# Substitutions in an antibody Fv against a STAS domain-containing protein

The target is a STAS domain-containing protein from Pseudidiomarina.

Target sequence: MSASIAWSLENGQLVFKGELTRATVPQVWSARGQWQADSKERLVVDLAAVEHVDSAGVAMLLQLKRLLAAQQRELSLTQPSQQFKAIADVSGATELLNL

Starting Fv, numbered sequentially along each chain: VH: EVQLVESGGGLVQPGGSLRLSCAASGFTFSSFYMNWVRQAPGKGLEWVGEIENKANSYTTHYAESVKGRFTISRDDSKNSLYLQMNSLKTEDTAVYYCARLFYGYSPENPEEYLKSPWGQGTTVTVSS VL: DIVMTQTPLSLSVTPGQPASISCKSSQSDLEELLRLFLNWVLQKPGQSPQRLIYEASNRDSGVPDRFSGSGSGTDFTLKISRVEAEDVGVYYCMQDLEGYTFGQGTKLEIK

In silico complex, binder last:
């Protein structure tokens, strides 16, 4: 089946479901304005339902962190997979994403 | 050592077909997306297409110029990538490279992500 | 789709002098991400292409520090601080975020 990604805001957390990869990042990034509807200081992103990730997924979250920082907001990630952590590590993003 | 070796190029008439192969070694082939890139004589690089890994259901993507005529496949048990070219046109004349442009994930060797190997190329000439 | 446009298309440089190559992308909703997917590739005469720079500014292993990349948004630059004879070839920028798109290439020659 084709790669897919869905997102939702659940209990004030941004939840991704499916694949967060080069095939899906361009589509899902267009929705980023909706992720800012909650004006809390911290945006929590739940990665538990992300089945697959690649470097494009990690890069998107790094850029989201930068956008939020410009608004004096923090990004928190919960439940990253082992694959996510490994990619972040080789990309030098581990500390930037608080993993 | 990581290597990609293309083969199967040759002379073919317009409307003909040709199948290219790429033999991979030195990395966990099944973990990575694979790409074909071509270069017409005296011209720049043009992306042809991509096939994703098994985890992403071997999804394929193609440049508009080849969509419907070219088919990318892979055989992970043989560490091989293929390009089936049908309905060939003179503008398909090029050196075809096998390349790893987008890195995947290898739990045994995570640093493979940072490499982007290219093969030596195989020449396809489409001429009457 | 994202189009990458390089300038100049040809560059002739005296050894030891600097060189600069510009790469501009078409406007897109994705331009905020593009820096993280911007690569520079060198094809030396008679050789296969080889990546020099990834994520706009990170040098691949073995690439001399006289090469540097920079840029963000839609504007990216590759600089060579002191051109050497071994640097001749064609330089391409390439984005790998939405499909894969190469610039037209910049041929670097020694004067």
């Amino acid at each position: 089946m084709s790669a897919s990604i869905a997102w939702s805001l659940e209990n004030g957390q941004l939840v991704f479901k499916g694949e967060l990869t080069r095939a899906t990042v361009p589509q899902v990034w267009s929705a980023r304005g909706q992720w800012q509807a909650d004006s809390k200081e911290r945006l929590v992103v739940d990665l538990a339902a992300v089945e697959h990730v690649d470097s494009a997924g990690v890069a998107m979250l790094l850029q989201l962190k930068r956008l939020l920082a410009a608004q004096q907001r923090e990004l928190s990630l919960t439940q990253p997979s082992q694959q996510f952590k490994a990619i972040a590590d080789v990309s030098g993003a581990t500390e930037l994403l608080n993993l | 050592e990581v290597q990609l070796v293309e083969s199967g190029g040759g002379l073919v008439q317009p409307g003909g077909s040709l199948r290219l192969s790429c033999a991979a070694s030195g990395f966990t082939f099944s973990s990575f997306y694979m790409n074909w890139v071509r270069q017409a004589p005296g011209k720049g690089l043009e992306w042809v297409g991509e096939i994703e890994n098994k985890a992403n259901s071997y999804t394929t993507h193609y440049a508009e110029s080849v969509k419907g005529r070219f088919t990318i496949s892979r055989d992970d048990s043989k560490n091989s990538l293929y390009l089936q070219m049908n309905s060939l046109k003179t503008e398909d004349t090029a050196v075809y490279y096998c390349a790893r442009l987008f890195y995947g994930y290898s739990p045994e060797n995570p640093e493979e992500y940072l490499k982007s190997p290219w093969g030596q190329g195989t020449t396809v000439t489409v001429s009457s | 789709d994202i189009v990458m446009t390089q300038t100049p298309l040809s560059l002739s440089v005296t050894p030891g002098q600097p060189a600069s190559i510009s790469c501009k992308s078409s406007q897109s909703d994705l331009e905020e991400l593009l820096r993280l997917f911007l690569n520079w590739v060198l094809q030396k005469p008679g050789q296969s292409p080889q990546r020099l720079i990834y994520e706009a500014s990170n040098r691949d292993s073995g690439v001399p520090d006289r090469f540097s990349g920079s840029g963000s948004g839609t504007d990216f630059t590759l600089k060579i601080s002191r051109v050497e004879a071994e640097d001749v070839g064609v330089y391409y920028c390439m984005q790998d975020l939405e499909g894969y798109t190469f610039g037209q290439g910049t041929k670097l020659e020694i004067k």

All structures and binding effects described here come from computation rather than measurement.

## 1. VH Y103N and VL D96Y

Together, VH Y103N and VL D96Y lower the predicted affinity. In the parent, here the starting Fv, VH Y103 rests against target S55, and VL D96 forms a backbone hydrogen bond with target R22. The mutant cannot be placed reliably on the target, so its contacts offer no explanation. Neither substitution is kept.

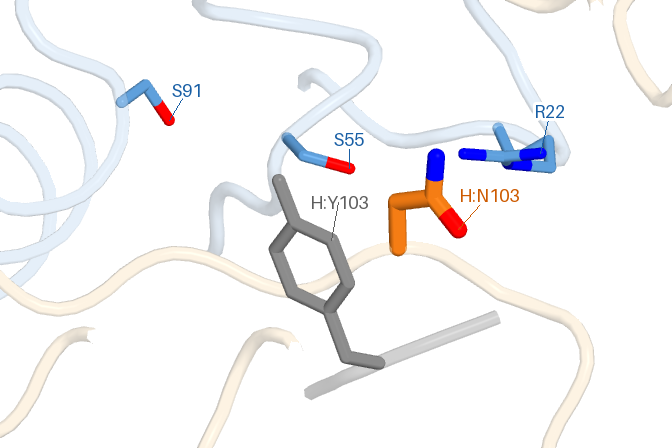
VH Y103N overlaid on the parent's pose near target R22, S55 and S91, with the old side chain gray, the new one orange and target residues blue. The close-ups each come from a single predicted structure, whose polar contacts are dashed; the discussion ignores those that don't recur across predictions.

## 2. VL E32W and VL F37Q

With VL E32W and VL F37Q included, the binder is expected to fall far short of the parent. VL E32 makes a salt bridge to target R32 and a backbone hydrogen bond to target Q63, while VL F37 covers target A56 and A59. No dependable pose emerges for the mutant. Removing the charge or putting a polar amide against the two alanines could each be costly, and the parent stays.

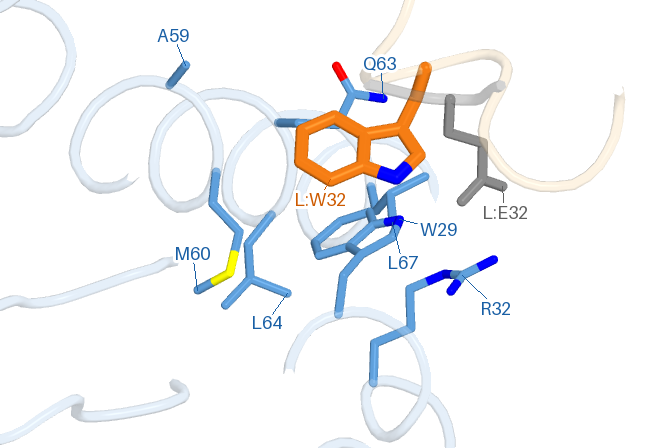
VL E32W overlaid on the parent's pose, with target W29, R32 and Q63.

## 3. VH P110W and VL L30K

The predicted effect of VH P110W with VL L30K is strongly unfavorable. In the parent, VH P110 only grazes target V90, and VL L30 lies against target P26 and W29. The mutant's binding mode is uncertain. Lysine may be a poor partner for those two rings, or tryptophan may disturb CDR-H3. Both are discarded.

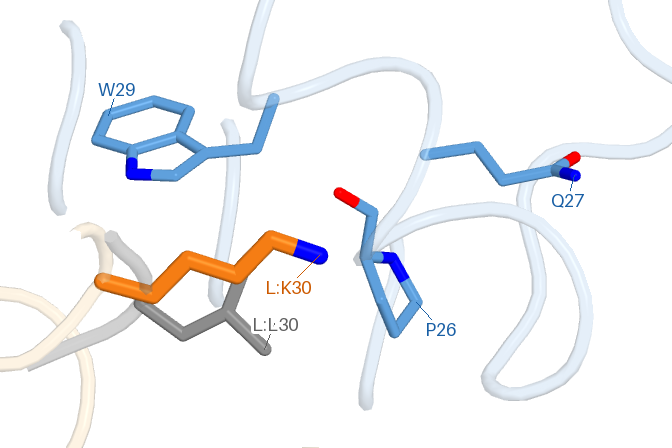
VL L30K overlaid on the parent's pose, with target P26, Q27 and W29.

## 4. VL D29T and VL F37M

The computed verdict on VL D29T with VL F37M is greatly reduced binding. Threonine cannot reproduce the salt bridge from VL D29 to target R32, and methionine lacks the flat ring that VL F37 sets against target A56 and A59. Either loss could matter, but the mutant has no trustworthy pose to examine. The parent is retained.

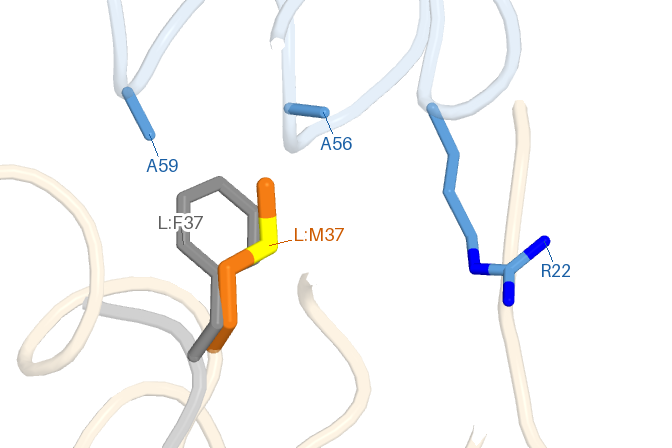
VL F37M beside target R22, A56 and A59.

## 5. VH N56R and VL L36F

The mutant carrying VH N56R and VL L36F shows greatly improved binding in the prediction. VH N56 only brushes target E19, T21 and H52, whereas the longer, positively charged arginine forms a salt bridge with E19, a loop residue. VL L36 contacts target A59, and phenylalanine extends that contact to L62, about one helical turn along.

Both gains plausibly help, and they appear to outweigh a lost backbone hydrogen bond between VH A55 and target H52. This mutant becomes the parent.

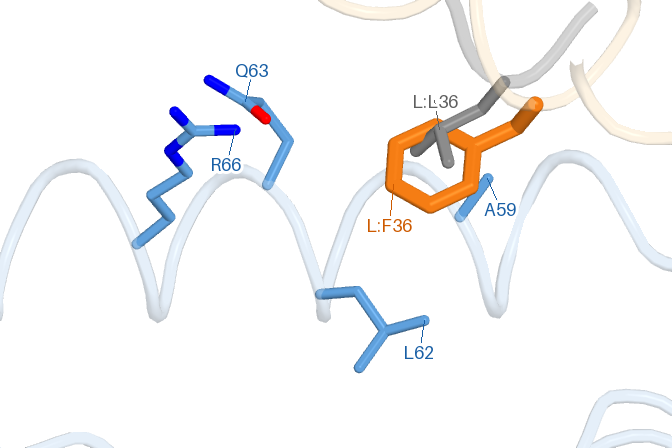
VL L36F beside target A59, L62, Q63 and R66.

## 6. VH E111D and VL L33I

Combining VH E111D with VL L33I sharply lowers the predicted affinity. VH E111 has no persistent target contact, while VL L33 sits against target W29 and Q63. Although both substitutions are conservative, the mutant yields no reliable pose. Isoleucine branches closer to the backbone and may fit this site poorly, though an indirect effect of VH E111D remains possible. Neither is carried forward.

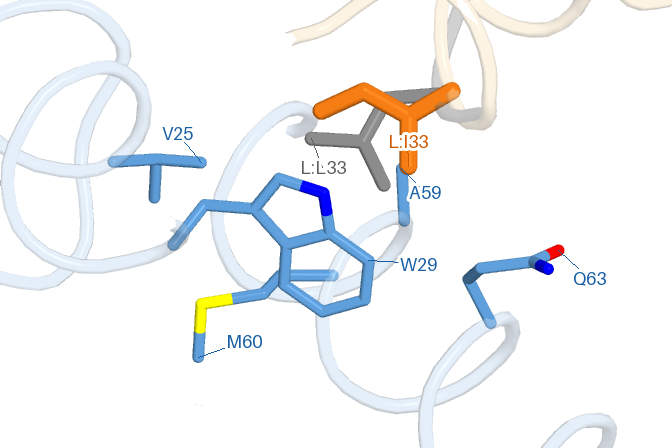
VL L33I overlaid on the parent's pose, with target W29, M60 and Q63.

## 7. VH F32Y and VL F36L

When it carries VH F32Y and VL F36L, the binder is expected to trail the parent by a wide margin. Neither ring at VH position 32 engages the target consistently. Returning VL position 36 to leucine keeps the contact with target A59 but gives up L62, which makes this reversion the likelier cause. The parent stands.

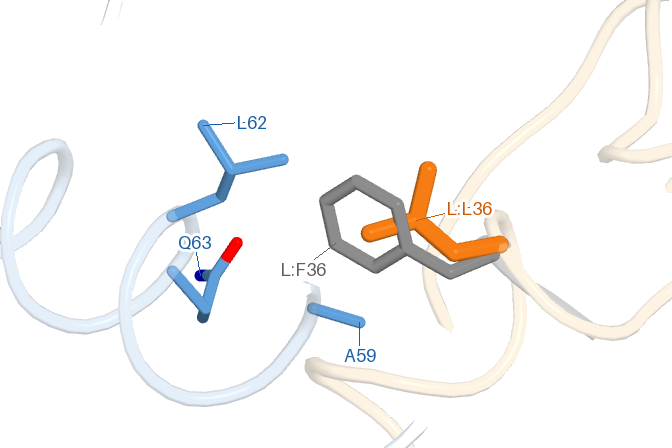
VL F36L beside target A59, L62 and Q63.

## 8. VH T59L and VL Y100D

The modelled effect of VH T59L with VL Y100D is roughly neutral. VH position 59 has no lasting target contact before or after. VL Y100 both lies against target R22 and hydrogen-bonds to it, and aspartate replaces these interactions with a salt bridge. The two ways of holding the arginine may be of similar value. The substitutions are not adopted.

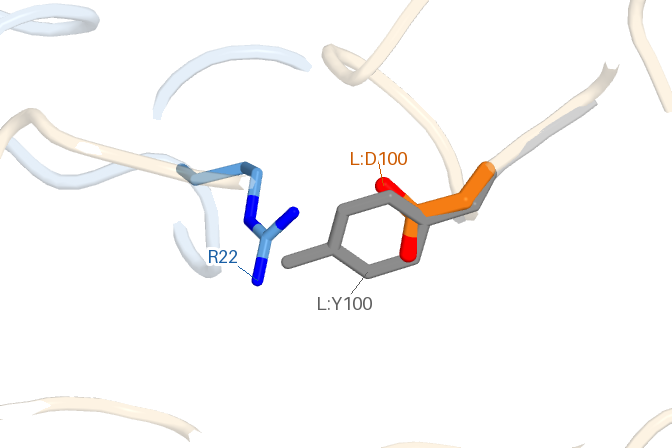
VL Y100D beside target R22.

## 9. VL F36L and VL D96E

For VL F36L with VL D96E, the predicted verdict is much weaker binding. Leucine again reaches target A59 but not L62. Glutamate at VL position 96 loses the backbone hydrogen bond to target R22 and only skims that residue, and the salt bridge from VL D29 to target R32 also disappears.

A second large decline involving VL F36L supports a role for the aromatic ring, although the lost polar contacts may contribute. The parent is unchanged.

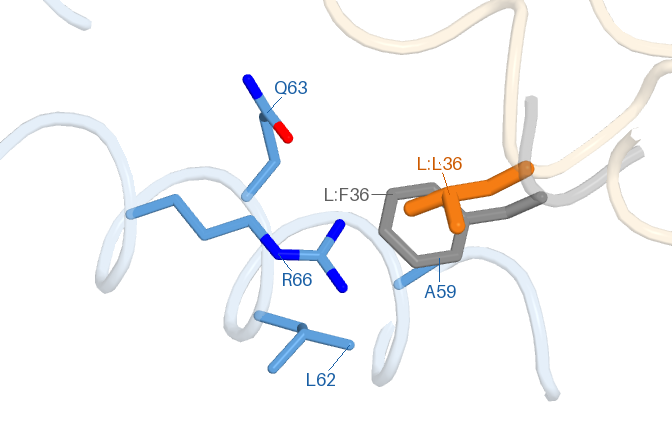
VL F36L beside target A59, L62, Q63 and R66.

## 10. VH F102M and VH P110L

Introducing VH F102M and VH P110L lowers the computed affinity. VH F102 spans target loop residues R22 and D54, whereas methionine contacts only R22. Leucine at VH position 110 turns a marginal contact with target V90 into packing against A86 and V90, and VH S57 gains a hydrogen bond to the backbone of target M1.

These additions apparently fail to repay the loss of the ring, or of proline's restraint on CDR-H3. The pair is dropped.

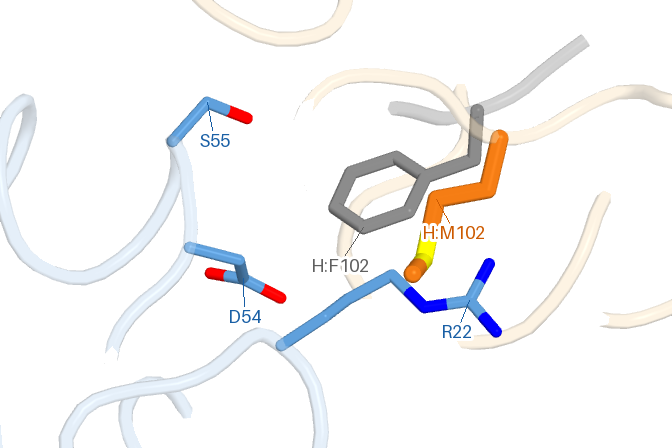
VH F102M beside target R22, D54 and S55.

## 11. VH Y103N and VL L30W

With VH Y103N and VL L30W in place, the binder is expected to outbind the parent. Asparagine retains only a faint contact with target S55, and tryptophan keeps target P26 while losing W29, so the direct contacts do not explain the result.

The benefit may arise nearby. VH Y113 gains a hydrogen bond to target S91, and VL D29 adds contact with target S30 and a backbone hydrogen bond to target R32. Both substitutions pass into the new parent.

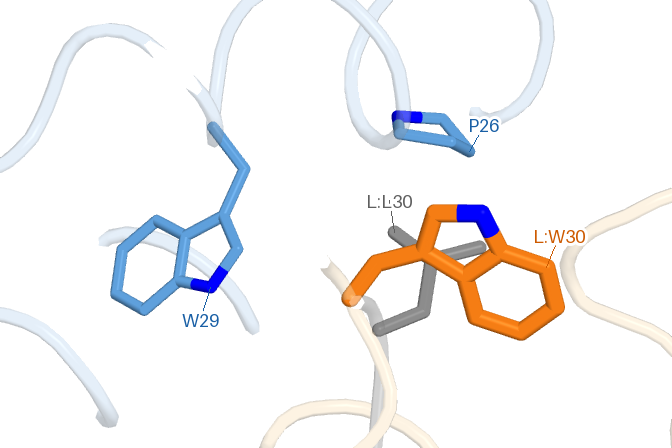
VL L30W beside target P26 and W29.

## 12. VH Y105W and VL R35F

The predicted effect of VH Y105W with VL R35F is unfavorable. Tryptophan keeps tyrosine's contacts with target Q83 and I87 and adds A86. VL R35 hydrogen-bonds to target Q63 and lies against target R66 despite their like charges, whereas phenylalanine makes no stable contact. VL E98 also loses its contact with target P26.

Removing the apparent charge conflict may thus cost more than it saves, although the tryptophan's effect is not isolated. The parent is kept.

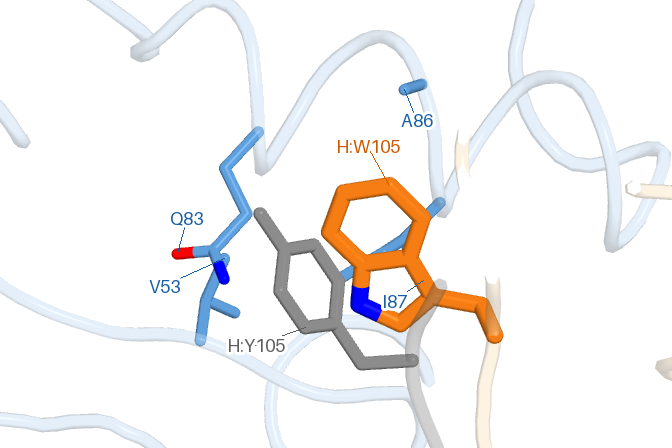
VH Y105W beside target V53, Q83, A86 and I87.

## 13. VH Y105F and VL D29W

The computed verdict on VH Y105F with VL D29W is a large loss of binding. Without its hydroxyl, the ring at VH position 105 leaves target Q83 and scarcely reaches I87. Tryptophan at VL position 29 merely grazes target R32, giving up the salt bridge, the backbone hydrogen bond and the contact with target S30.

VL R35, L97 and E98 also lose their packing against target R66, R22 and P26, respectively, which suggests a wider loosening of the interface. Neither substitution is retained.

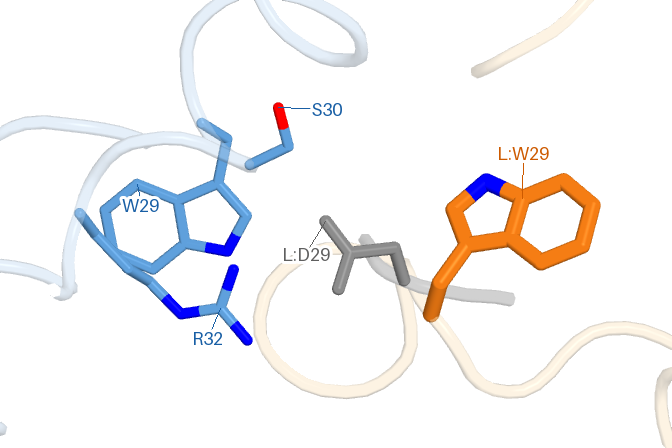
VL D29W beside target W29, S30 and R32.

## 14. VL D29Y and VL L33Y

The mutant with VL D29Y and VL L33Y shows greatly reduced predicted binding. It removes an acidic partner of target R32 and puts a larger, more polar side chain where leucine meets target W29 and Q63. Lost charge pairing and crowding are both plausible causes, but the pose is too uncertain to confirm either. The parent remains.

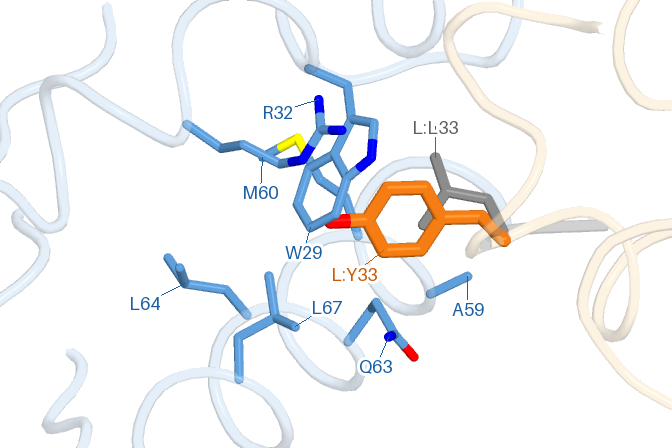
VL L33Y overlaid on the parent's pose, with target W29, R32, M60 and Q63.

## 15. VH N103G and VL W30V

Together, VH N103G and VL W30V raise the predicted affinity. Glycine gives up asparagine's faint contact with target S55, while valine maintains the contact with target P26 using much less bulk. VH Y105 gains packing against target V90, and VH Y113 switches its hydrogen bond from target S91 to S55. VL D29 loses its contact with target S30 and its backbone hydrogen bond to target R32 but keeps the salt bridge.

The smaller residues may let neighboring side chains settle more favorably, though their separate contributions are unresolved. Both are carried forward.

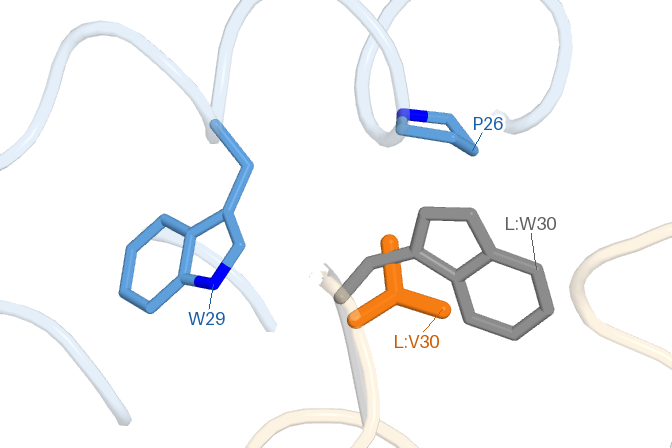
VL W30V beside target P26 and W29.

## What the predictions favor

Mutant 15 is the best design overall and is predicted to bind far better than the starting Fv, with a confidently modelled interface. Its net substitutions are VH N56R, VH Y103G, VL L30V and VL L36F.

Final Fv: VH: EVQLVESGGGLVQPGGSLRLSCAASGFTFSSFYMNWVRQAPGKGLEWVGEIENKARSYTTHYAESVKGRFTISRDDSKNSLYLQMNSLKTEDTAVYYCARLFGGYSPENPEEYLKSPWGQGTTVTVSS VL: DIVMTQTPLSLSVTPGQPASISCKSSQSDVEELLRFFLNWVLQKPGQSPQRLIYEASNRDSGVPDRFSGSGSGTDFTLKISRVEAEDVGVYYCMQDLEGYTFGQGTKLEIK

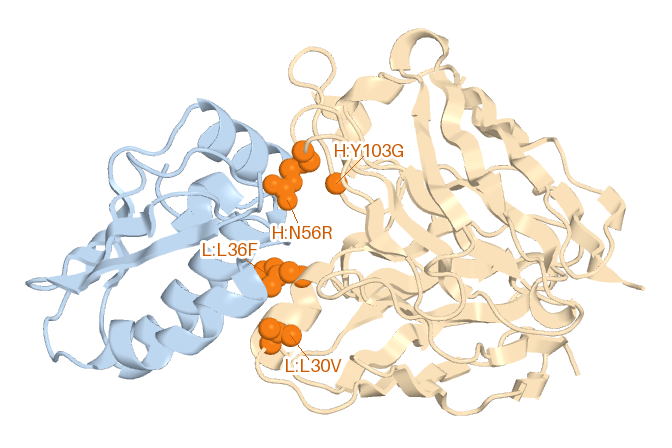
The final complex, with the target pale blue, the binder pale orange and side chains that differ from the start as orange spheres.

Against the target's helices, the predictions favor a CDR-L1 that combines nonpolar packing with acidic side chains. VL F36 and F37 cover target A56, A59 and L62, VL L33 fits against target W29 and Q63, and VL D29 and E32 both pair with target R32. VL R35 appears worth keeping for its contacts with target Q63 and R66. From the heavy chain, VH Y105 and Y113 bring aromatic rings to the surface around target V90.

The target's loops are best met with complementary charges and rings. VH R56 pairs with target E19, while VH E50, VH F102, VL D96 and VL Y100 surround target R22. Aspartate appears tolerated at VL position 100, and the best-ranked combination has glycine at VH position 103 and a compact nonpolar residue at VL position 30.

Because the substitutions come in pairs, individual preferences remain inferences. The predictions argue against removing the acids facing target R32, replacing the phenylalanines at VL positions 36 and 37 or VH position 102, reshaping VL L33, or placing lysine at VL position 30.